Scientist: The target is a NUDIX hydrolase from unclassified Candidatus Peregrinibacteria: MKTWKTIKSKYVLRNKYLAIRKDDCLMENEKIAKDYFVIEKLDYAMIAAFTKENRLVMVEQYRHPVETIGFELPAGGLTHKNESIKLCAKRELLEETGYSIKSLKKIGEFHAASGILNNKMHLFIGYGAIKTHEQNLDENEQISPLLFSKQKVLKLLKQGKIKDASTALTLSIIINNNLWNI

The starting binder is an antibody Fv: VH: EVQLVESGGGLVQPGGSLRLSCAASGFDDDDALQNWVRQAPGKGLEWVSYIDEDGSNIYYADSVKGRFTISRDNAKNSLYLQMNSLRAEDTAVYYCARHKEKKTPKSLVDVIQYWGQGTLVTVSS VL: DIVMTQSPLSLPVTPGEPASISCRSSQSLVYFKGKTYLDWYLQKPGQSPQLLIYLVSNRASGVPDRFSGSGSGTDFTLKISRVEAEDVGVYYCMQNDWNYTFGQGTRLEIK

Backbone model:
């Protein structure tokens, strides 16, 4: 199987918040895939940060596109292309929860939504998180930090109450690899 | 106590190749963002190339794309620049430049904090 | 590419007097969350560049209080409230967002 060749690209919308293009592509079978929509976004980072007491730093957050409040791991996108994805993880943790962390490790890298988005999500784990700052939220954010035990997280996952896919994926990786308790 | 030391500069003819190295010591991390920045004699600073923590994201100035290759070895705390198809306009002092995380009252930012002493590359017939 | 333009390119100053250096970007440096990635560097004679100011107005460690940075959008300023002999060198602004670009440099000289 060979990748398609992009013949033509045109932006339908492009501003500081959102870039959407449509592509015409030559497929392997010589047919043209017309008007394939791509949403362009910078990558984002998500971090599972543990306190010294072995509690997971979580957030409760309102998500307007689905009009719900849910439990998520701290996460956010790069603010610019040259920002380190590792720094992005630490920065979003600090801004959303007030917790600082000195070191972290990547535990995964995944396409965010490969049928329409061109960005990746980067998943991190870190230990020894300490609250050092007050929250610093954007005007358009409603986020409350929480500390969860392992038992609470396992219950929420079993009940299907973690609705954010990247949060559920990150937690499942951590649990399946026995990374909670270091 | 922290130190960046460039090496590998010298005189080379147009069309030639040269490999620059930058050794870091005294840093408490081994995965900082790093750059090459050059300065032609009597001229200003010009960014050359950027490499992220693990080499997943690499960028080049348009003036060097296709000719220069940045790389890193985090185990050795070293940064490299392979320069091919050199031209007279590549004559410059080449600095390696290393980022540091800075805490602000409300956030974190990454800035180019540390610079080596530079290594001179002269491209001349 | 974002072009950074400095003014003046040469700045003779009497010791003890204030100095002001302007930097203009070809497009706005205000990004989402309101952060502006604009840094200032000083290169003293015969030395490597050193970080002076980051994120428009934050002094790097060890930088004296007489240095201050300000600005927004496309227009940025570095001020030295009282110039000292050790301040001699070339000052560069740099946009710290994409494909880093430096201003041309402002040479500050005594007298």
């Amino acid at each position: 199987m060979k990748t398609w060749k992009t013949i033509k690209s045109k932006y339908v919308l492009r501003n500081k918040y959102l870039a959407i293009r449509k592509d015409d592509c030559l497929m392997e079978n010589e047919k043209i895939a017309k008007d394939y929509f791509v949403i362009e976004k910078l990558d984002y980072a998500m971090i599972a940060a543990f306190t010294k007491e072995n509690r997971l730093v979580m957030v409760e957050q309102y998500r307007h596109p689905v009009e719900t409040i849910g439990f998520e791991l701290p996460a956010g996108g790069l603010t610019h292309k040259n920002e380190s994805i590792k720094l992005c993880a630490k920065r979003e943790l600090l801004e959303e929860t007030g917790y600082s962390i000195k070191s972290l490790k990547k535990i995964g890298e995944f396409h965010a939504a490969s049928g329409i988005l061109n960005n990746k999500m980067h998943l991190f784990i870190g230990y020894g998180a300490i609250k050092t700052h007050e929250q610093n939220l954007d005007e358009n954010e409603q986020i409350s930090p929480l500390l969860f035990s392992k038992q609470k997280v396992l219950k929420l996952l079993k009940q299907g109450k973690i609705k954010d896919a990247s949060t559920a994926l990150t937690l499942s990786i951590i649990i399946n690899n026995n990374l909670w308790n270091i | 106590e922290v130190q960046l030391v460039e090496s590998g500069g010298g005189l080379v003819q147009p069309g030639g190749s040269l490999r620059l190295s930058c050794a870091a010591s005294g840093f408490d991390d081994d995965d900082a963002l790093q750059n090459w920045v050059r300065q032609a004699p009597g001229k200003g600073l010009e960014w050359v190339s950027y490499i992220d923590e693990d080499g997943s994201n690499i960028y080049y100035a348009d003036s060097v794309k296709g000719r220069f290759t940045i790389s890193r070895d985090n185990a050795k705390n070293s940064l490299y620049l392979q320069m091919n198809s050199l031209r007279a306009e590549d004559t410059a002092v080449y600095y390696c430049a290393r980022h540091k995380e800075k805490k602000t009252p409300k956030s974190l930012v990454d800035v180019i904090q540390y610079w080596g002493q530079g290594t001179l590359v002269t491209v001349s017939s | 590419d974002i072009v950074m333009t400095q003014s003046p390119l040469s700045l003779p100053v009497t010791p003890g007097e204030p100095a002001s250096i302007s930097c203009r970007s070809s497009q706005s440096l205000v990004y989402f969350k309101g952060k502006t990635y604009l840094d200032w560097y000083l290169q003293k004679p015969g030395q490597s560049p050193q970080l002076l100011i980051y994120l428009v107005s934050n002094r790097a460690s060890g930088v004296p209080d007489r240095f201050s940075g300000s600005g927004s959008g496309t227009d940025f300023t570095l001020k030295i409230s009282r110039v000292e002999a050790e301040d001699v060198g070339v000052y560069y602004c740099m946009q710290n967002d994409w494909n880093y670009t430096f201003g041309q440099g402002t040479r500050l000289e005594i007298k």

Where do they meet?

Colleague: Mainly along the target's loop from Thr79 to Ser84 and the helix that follows, out to Glu95. Binder residues carry HC or LC for heavy or light chain, numbered sequentially along each; all others are the target's. HC Leu108 lies against Leu87, Lys90, Arg91 and Leu94 on the helix, while both chains surround the loop. All structures and outcomes here come from a prediction model, and real binding may differ.

Scientist: Each step builds on the best design so far, the template. What does LC Asn99→Asp do?

Colleague: It comes out level in the prediction, so the template stays. Either side chain only grazes target Asn82 from CDR-L3. A salt bridge appears elsewhere, between HC Asp54 and target Lys106, without evident benefit.

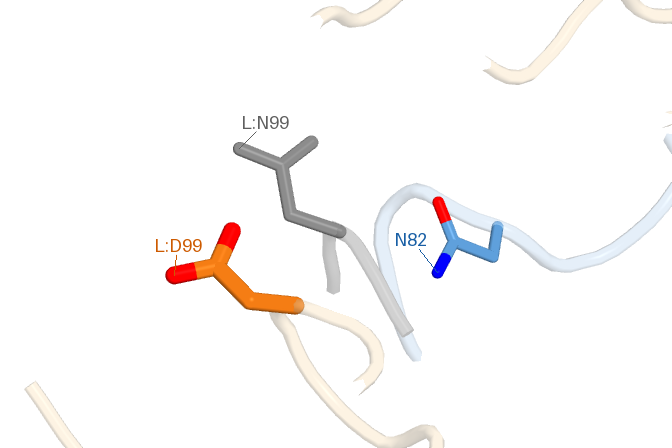
LC Asn99→Asp beside target Asn82, with the old side chain gray, the new one orange and the target's residues blue. Here and below, any dashes link polar atoms that lie close in one sampled model; the text goes by what most predictions agree on, which may be fewer bonds.

Scientist: What about HC Leu108→Asp with LC Asp97→Tyr?

Colleague: That pair comes out far behind and is dropped. The leucine covered the target helix and the aspartate rested against target His80, but the variant cannot be placed reliably. A charge beside target Leu87 and Leu94 is plausibly costly, though the tyrosine may share the blame.

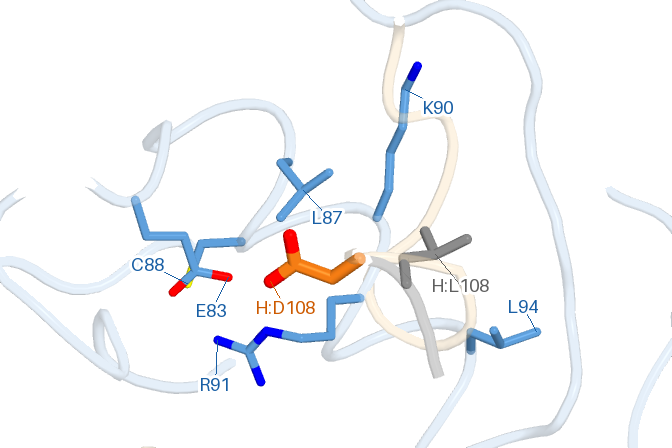
HC Leu108→Asp, overlaid on the template's pose, with target Leu87, Lys90, Arg91 and Leu94.

Scientist: And HC Leu33→Phe with HC Ser107→Gly?

Colleague: The prediction puts it far behind, so neither stays. In the template, HC Leu33 touches target Ser84 and HC Ser107 hydrogen-bonds to target Glu95. The variant has no dependable placement. Phenylalanine might crowd the target loop, while glycine removes a hydroxyl and may loosen CDR-H3.

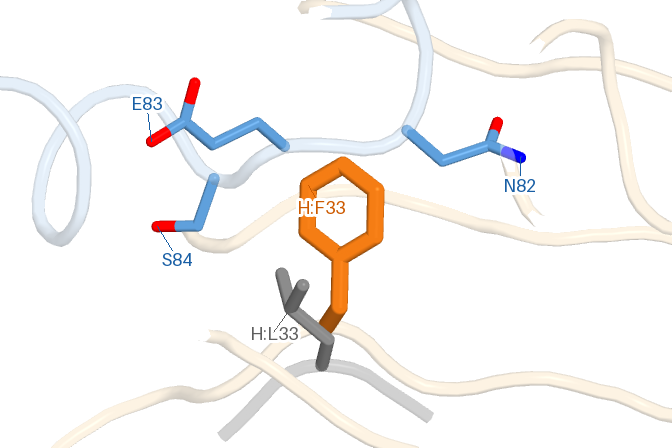
HC Leu33→Phe near target Asn82, Glu83 and Ser84.

Scientist: How does HC Asn57→Arg fare?

Colleague: It comes out far ahead in the prediction and becomes the template. The asparagine in CDR-H2 made no lasting contact, whereas arginine hydrogen-bonds to the backbone of target Lys81 and Glu83. Its length and hydrogen-donating tip probably suit the loop's exposed carbonyls. The HC Asp54 bridge to target Lys106 also appears, but that brought no gain earlier, so the backbone bonds are the likelier explanation.

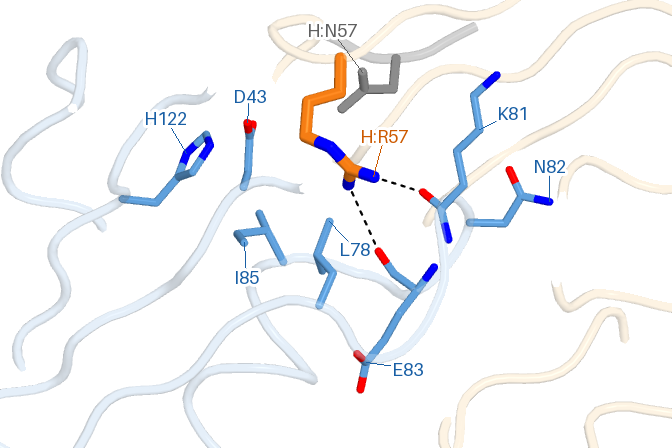
HC Asn57→Arg among target Asp43, Lys81, Glu83 and His122.

Scientist: What happens with HC Asp110→Pro and LC Asn96→Ser?

Colleague: They come out far behind, and the template holds. HC Asp110 lay against target Leu87, and LC Asn96 hydrogen-bonded to target His80 and Asn82. The new arrangement is too uncertain to read. Proline could distort CDR-H3, and serine may be too short for those bonds.

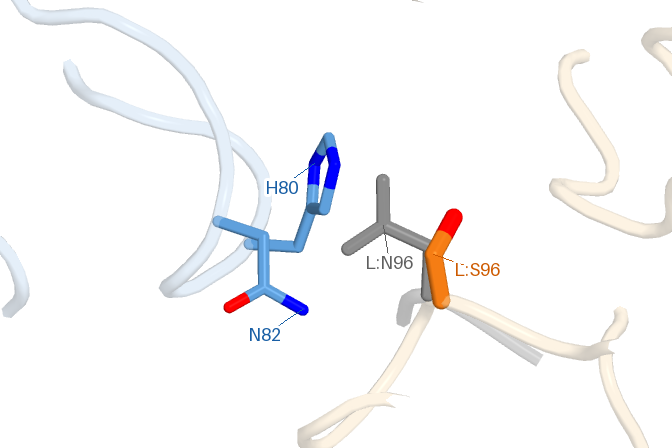
LC Asn96→Ser beside target His80 and Asn82.

Scientist: Suppose HC Ser107→Arg goes with HC Leu108→Ser?

Colleague: This step lands far behind in the prediction and is discarded. Arginine replaces the hydrogen bond to target Glu95 with a salt bridge, but also presses against the like-charged target Arg91. HC Ser108 retains only Leu87 of the leucine's partners. Other contacts shift too, and HC Glu101 loses its bridge to target Lys90. I infer that the new contacts cannot repay the lost packing and added repulsion.

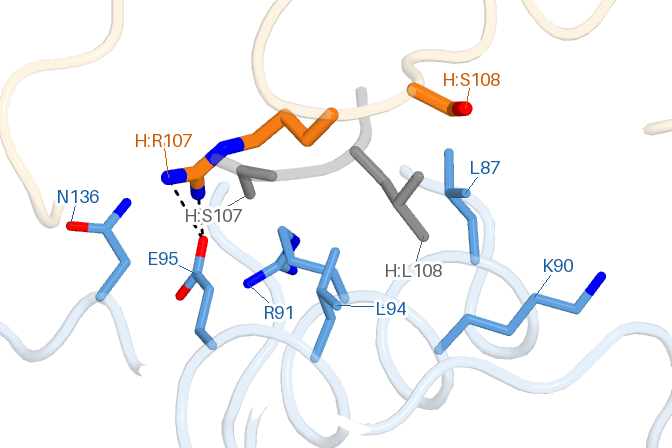
HC Ser107→Arg and HC Leu108→Ser with target Leu87, Lys90, Arg91, Leu94 and Glu95.

Scientist: What of HC Leu33→Gln plus HC Glu101→Asp?

Colleague: It comes out far behind, so both are left out. The leucine met target Ser84, while the glutamate touched target Leu87 and bridged to Lys90. No trustworthy pose emerges for the variant. Aspartate keeps the charge but may lack the reach, and glutamine makes a nonpolar contact polar; either could matter.

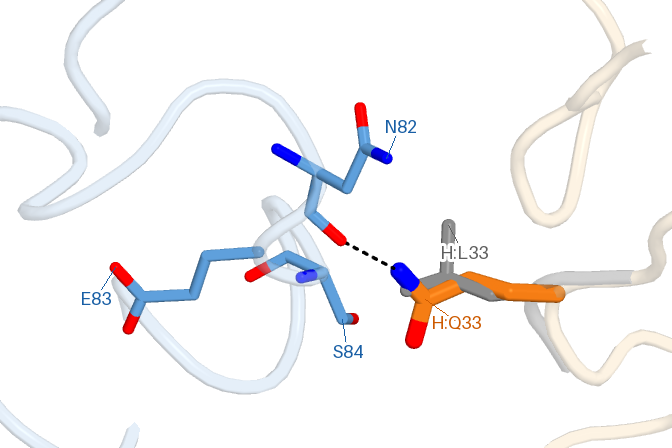
HC Leu33→Gln near target Asn82, Glu83 and Ser84.

Scientist: And HC Arg57→Ile with LC Tyr100→Trp?

Colleague: The variant comes out behind in the prediction and is not kept. Isoleucine cannot make arginine's bonds to the target backbone and finds no stable contact. Tryptophan leans on target Asn82 as tyrosine did. That points toward the missing arginine, although LC Lys33 also loses its bridge to target Glu95.

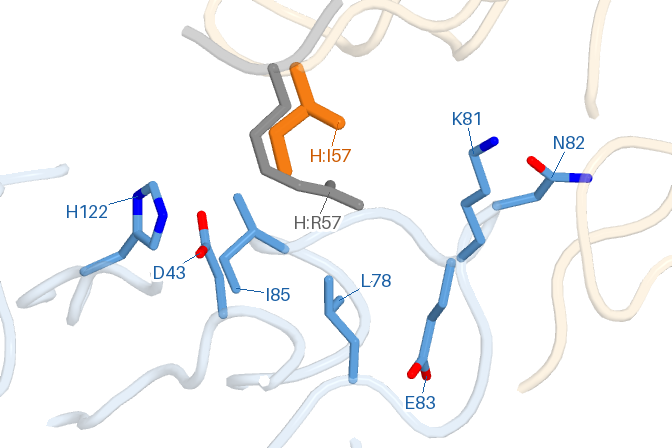
HC Arg57→Ile among target Asp43, Lys81, Glu83 and His122.

Scientist: How about LC Tyr31→Asn and LC Trp98→Asp?

Colleague: Together they come out ahead, and both enter the template. Neither aromatic residue had a persistent contact in the preceding template. Now LC Asn31 hydrogen-bonds to the backbone of target Thr79, and LC Asp98 forms a salt bridge with target Lys81. LC Asp97 also gains a backbone-to-backbone bond with that lysine. Small polar groups seem to suit this loop, but the credit cannot be divided.

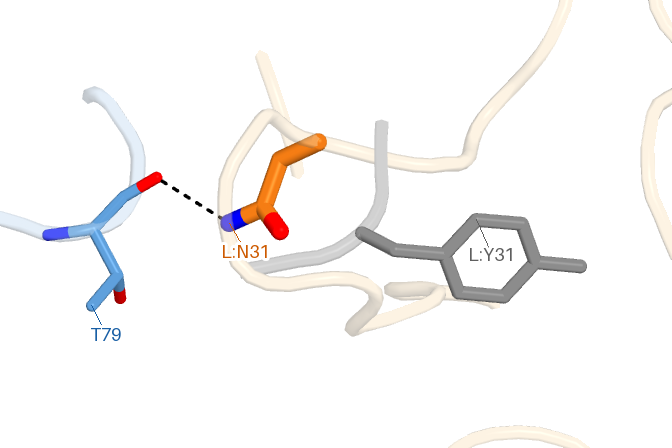
LC Tyr31→Asn beside target Thr79.

Scientist: What do HC Tyr59→Trp and LC Asp98→Met give?

Colleague: A design that comes out behind in the prediction, leaving the template alone. Tryptophan keeps tyrosine's contact with target Lys81. Methionine gives up the salt bridge to that lysine and merely brushes target Asn82, and the neighboring backbone bond from LC Asp97 goes too. This suggests the acid is useful.

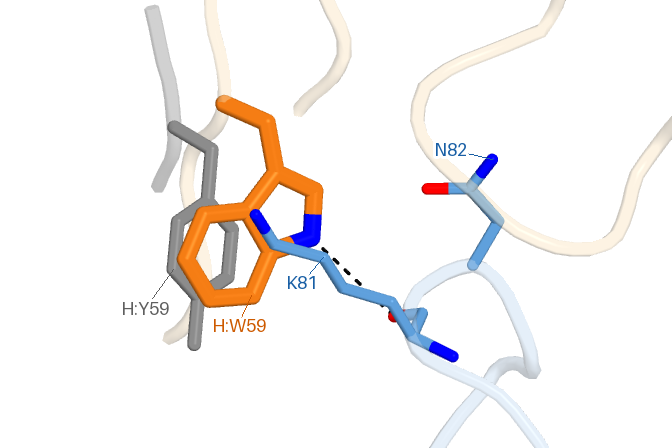
HC Tyr59→Trp beside target Lys81 and Asn82.

Scientist: Take HC Leu108→Tyr with LC Lys33→Glu.

Colleague: They come out behind and are set aside. Tyrosine touches the same helix residues as leucine. LC Lys33 bridged to target Glu92 and Asp138, despite the nearby Arg91, whereas glutamate faces like charges at Glu92, Glu95 and Asp138. Repulsion is the likelier culprit, though hydrogen bonds to target Thr79 and Asn136 also vanish and tyrosine is not tested alone.

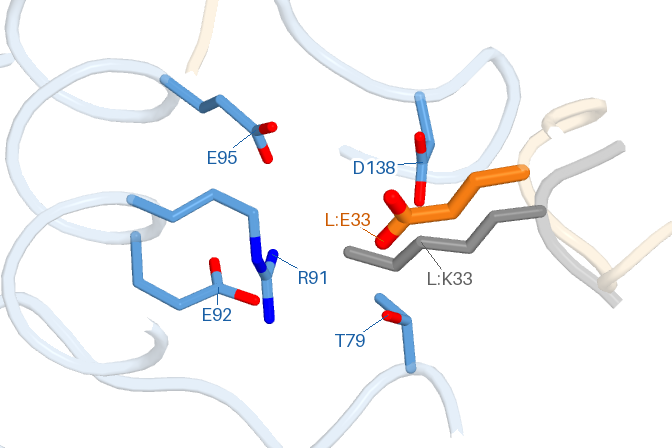
LC Lys33→Glu with target Thr79, Arg91, Glu92, Glu95 and Asp138.

Scientist: And HC Arg57→Trp alongside LC Tyr100→Gly?

Colleague: Far behind in the prediction, so the template is unchanged. Tryptophan rests on target Asp43, giving up arginine's backbone bonds and its contact with target His122. Glycine scarcely reaches target Asn82, where the tyrosine ring sat. Both chains appear to loosen their hold on the loop.

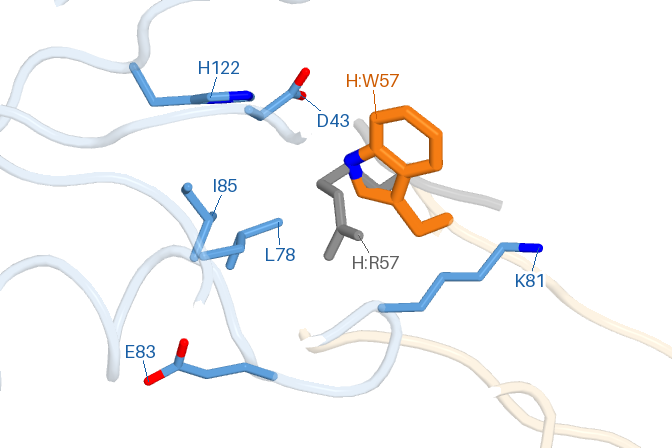
HC Arg57→Trp among target Asp43, Lys81, Glu83 and His122.

Scientist: Where do HC Asp110→Glu and LC Asn96→Tyr leave things?

Colleague: About level, and they are not adopted. Glutamate keeps the contact with target Leu87 and adds a hydrogen bond to the Ser84 backbone. Tyrosine trades hydrogen bonds to target His80 and Asn82 for packing against His80. Gains and losses may cancel.

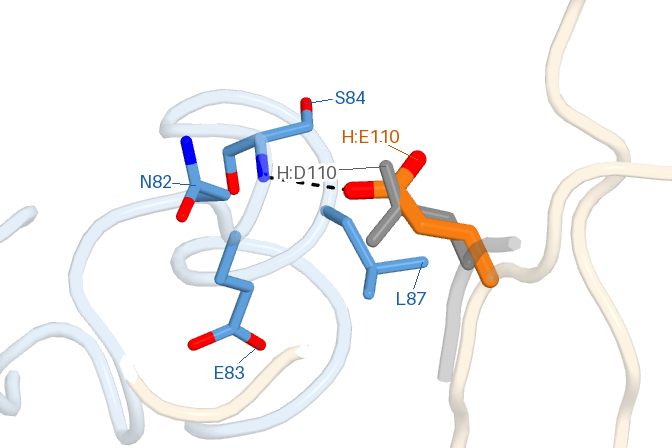
HC Asp110→Glu near target Asn82, Glu83, Ser84 and Leu87.

Scientist: What about HC Asp31→Phe with LC Tyr37→Gln?

Colleague: The prediction has it even with the template, which stays. Phenylalanine loses the salt bridge to target Lys86 and hardly meets it. Glutamine still touches target His80, and hydrogen-bonds there instead of to Thr79. The Lys86 bridge therefore looks dispensable, unless the other change compensates.

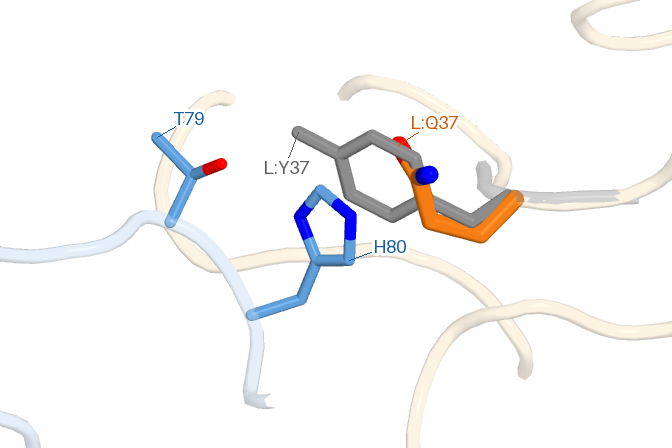
LC Tyr37→Gln beside target Thr79 and His80.

Scientist: And HC Leu33→Val with LC Asp97→Leu?

Colleague: This pair comes out ahead in the prediction and is carried forward. Valine still touches target Ser84, and LC Leu97 keeps the backbone-to-backbone bond with target Lys81. LC Asn99 gains a hydrogen bond to target Asn82, while LC Asn96 loses its bonds to the loop. These contacts do not really explain the gain.

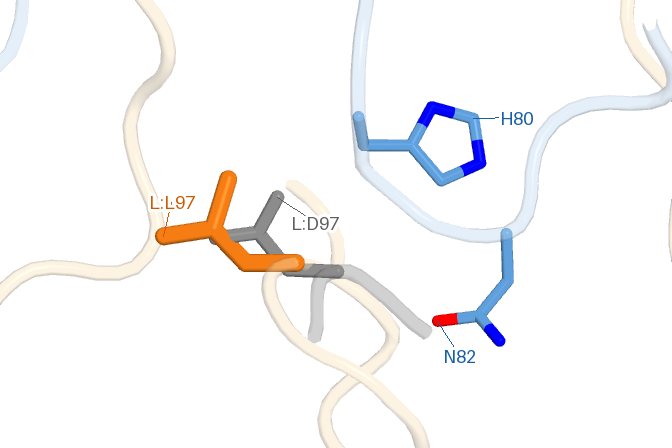
LC Asp97→Leu near target His80 and Asn82.

Scientist: What does LC Tyr37→Trp do?

Colleague: It comes out level, so tyrosine remains. Tryptophan keeps the packing against target His80 but loses the hydrogen bond to Thr79, while LC Asn96 regains its loop bonds. As the glutamine variant also suggests, touching His80 may be enough here.

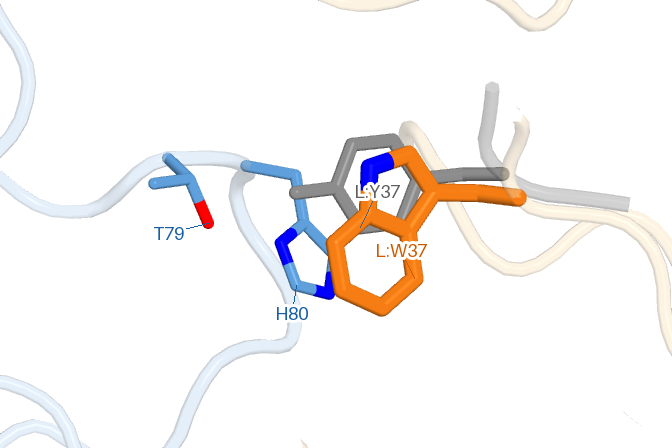
LC Tyr37→Trp beside target Thr79 and His80.

Scientist: Which design is best overall?

Colleague: The one carrying HC Leu33→Val, HC Asn57→Arg, LC Tyr31→Asn, LC Asp97→Leu and LC Trp98→Asp. It comes out far ahead of the start, with a confidently predicted interface: VH: EVQLVESGGGLVQPGGSLRLSCAASGFDDDDAVQNWVRQAPGKGLEWVSYIDEDGSRIYYADSVKGRFTISRDNAKNSLYLQMNSLRAEDTAVYYCARHKEKKTPKSLVDVIQYWGQGTLVTVSS VL: DIVMTQSPLSLPVTPGEPASISCRSSQSLVNFKGKTYLDWYLQKPGQSPQLLIYLVSNRASGVPDRFSGSGSGTDFTLKISRVEAEDVGVYYCMQNLDNYTFGQGTRLEIK

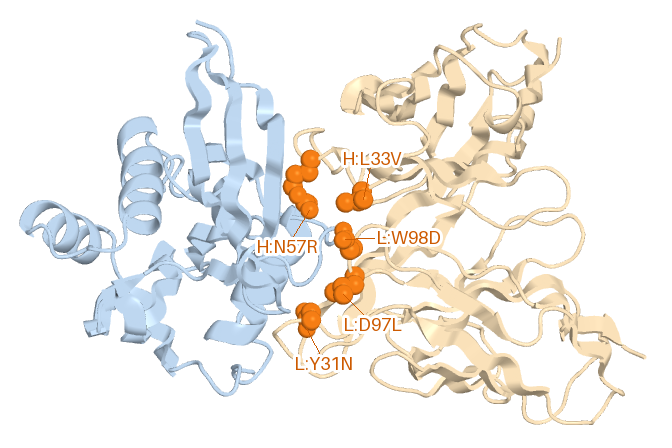
The whole final complex, with the target pale blue, the binder pale orange and side chains that differ from the start as orange spheres.

Scientist: So what does this target want from a binder?

Colleague: The predictions favor a polar grip on its loop and a nonpolar contact on its helix. The clearest preference is arginine at HC 57, reaching the backbone of target Lys81 and Glu83. Evidence from paired changes supports LC Asn31 at target Thr79, an acid at LC 98 facing Lys81, a ring at LC 100 against Asn82, and a modest aliphatic residue at HC 33 by Ser84.

Along the helix, they favor keeping HC Leu108 on the patch around target Leu87 and Leu94, HC Glu101 by Lys90, HC Ser107 by Glu95, and LC Lys33 near Glu92. HC 31, LC 37 and LC 99 look more tolerant.

They disfavor hydrophobic replacements at HC 57, small polar or acidic residues at HC 108, and an acid at LC 33. Glycine at HC 107 or LC 100 and proline at HC 110 also look risky, though each of these warnings rests on steps with a second change.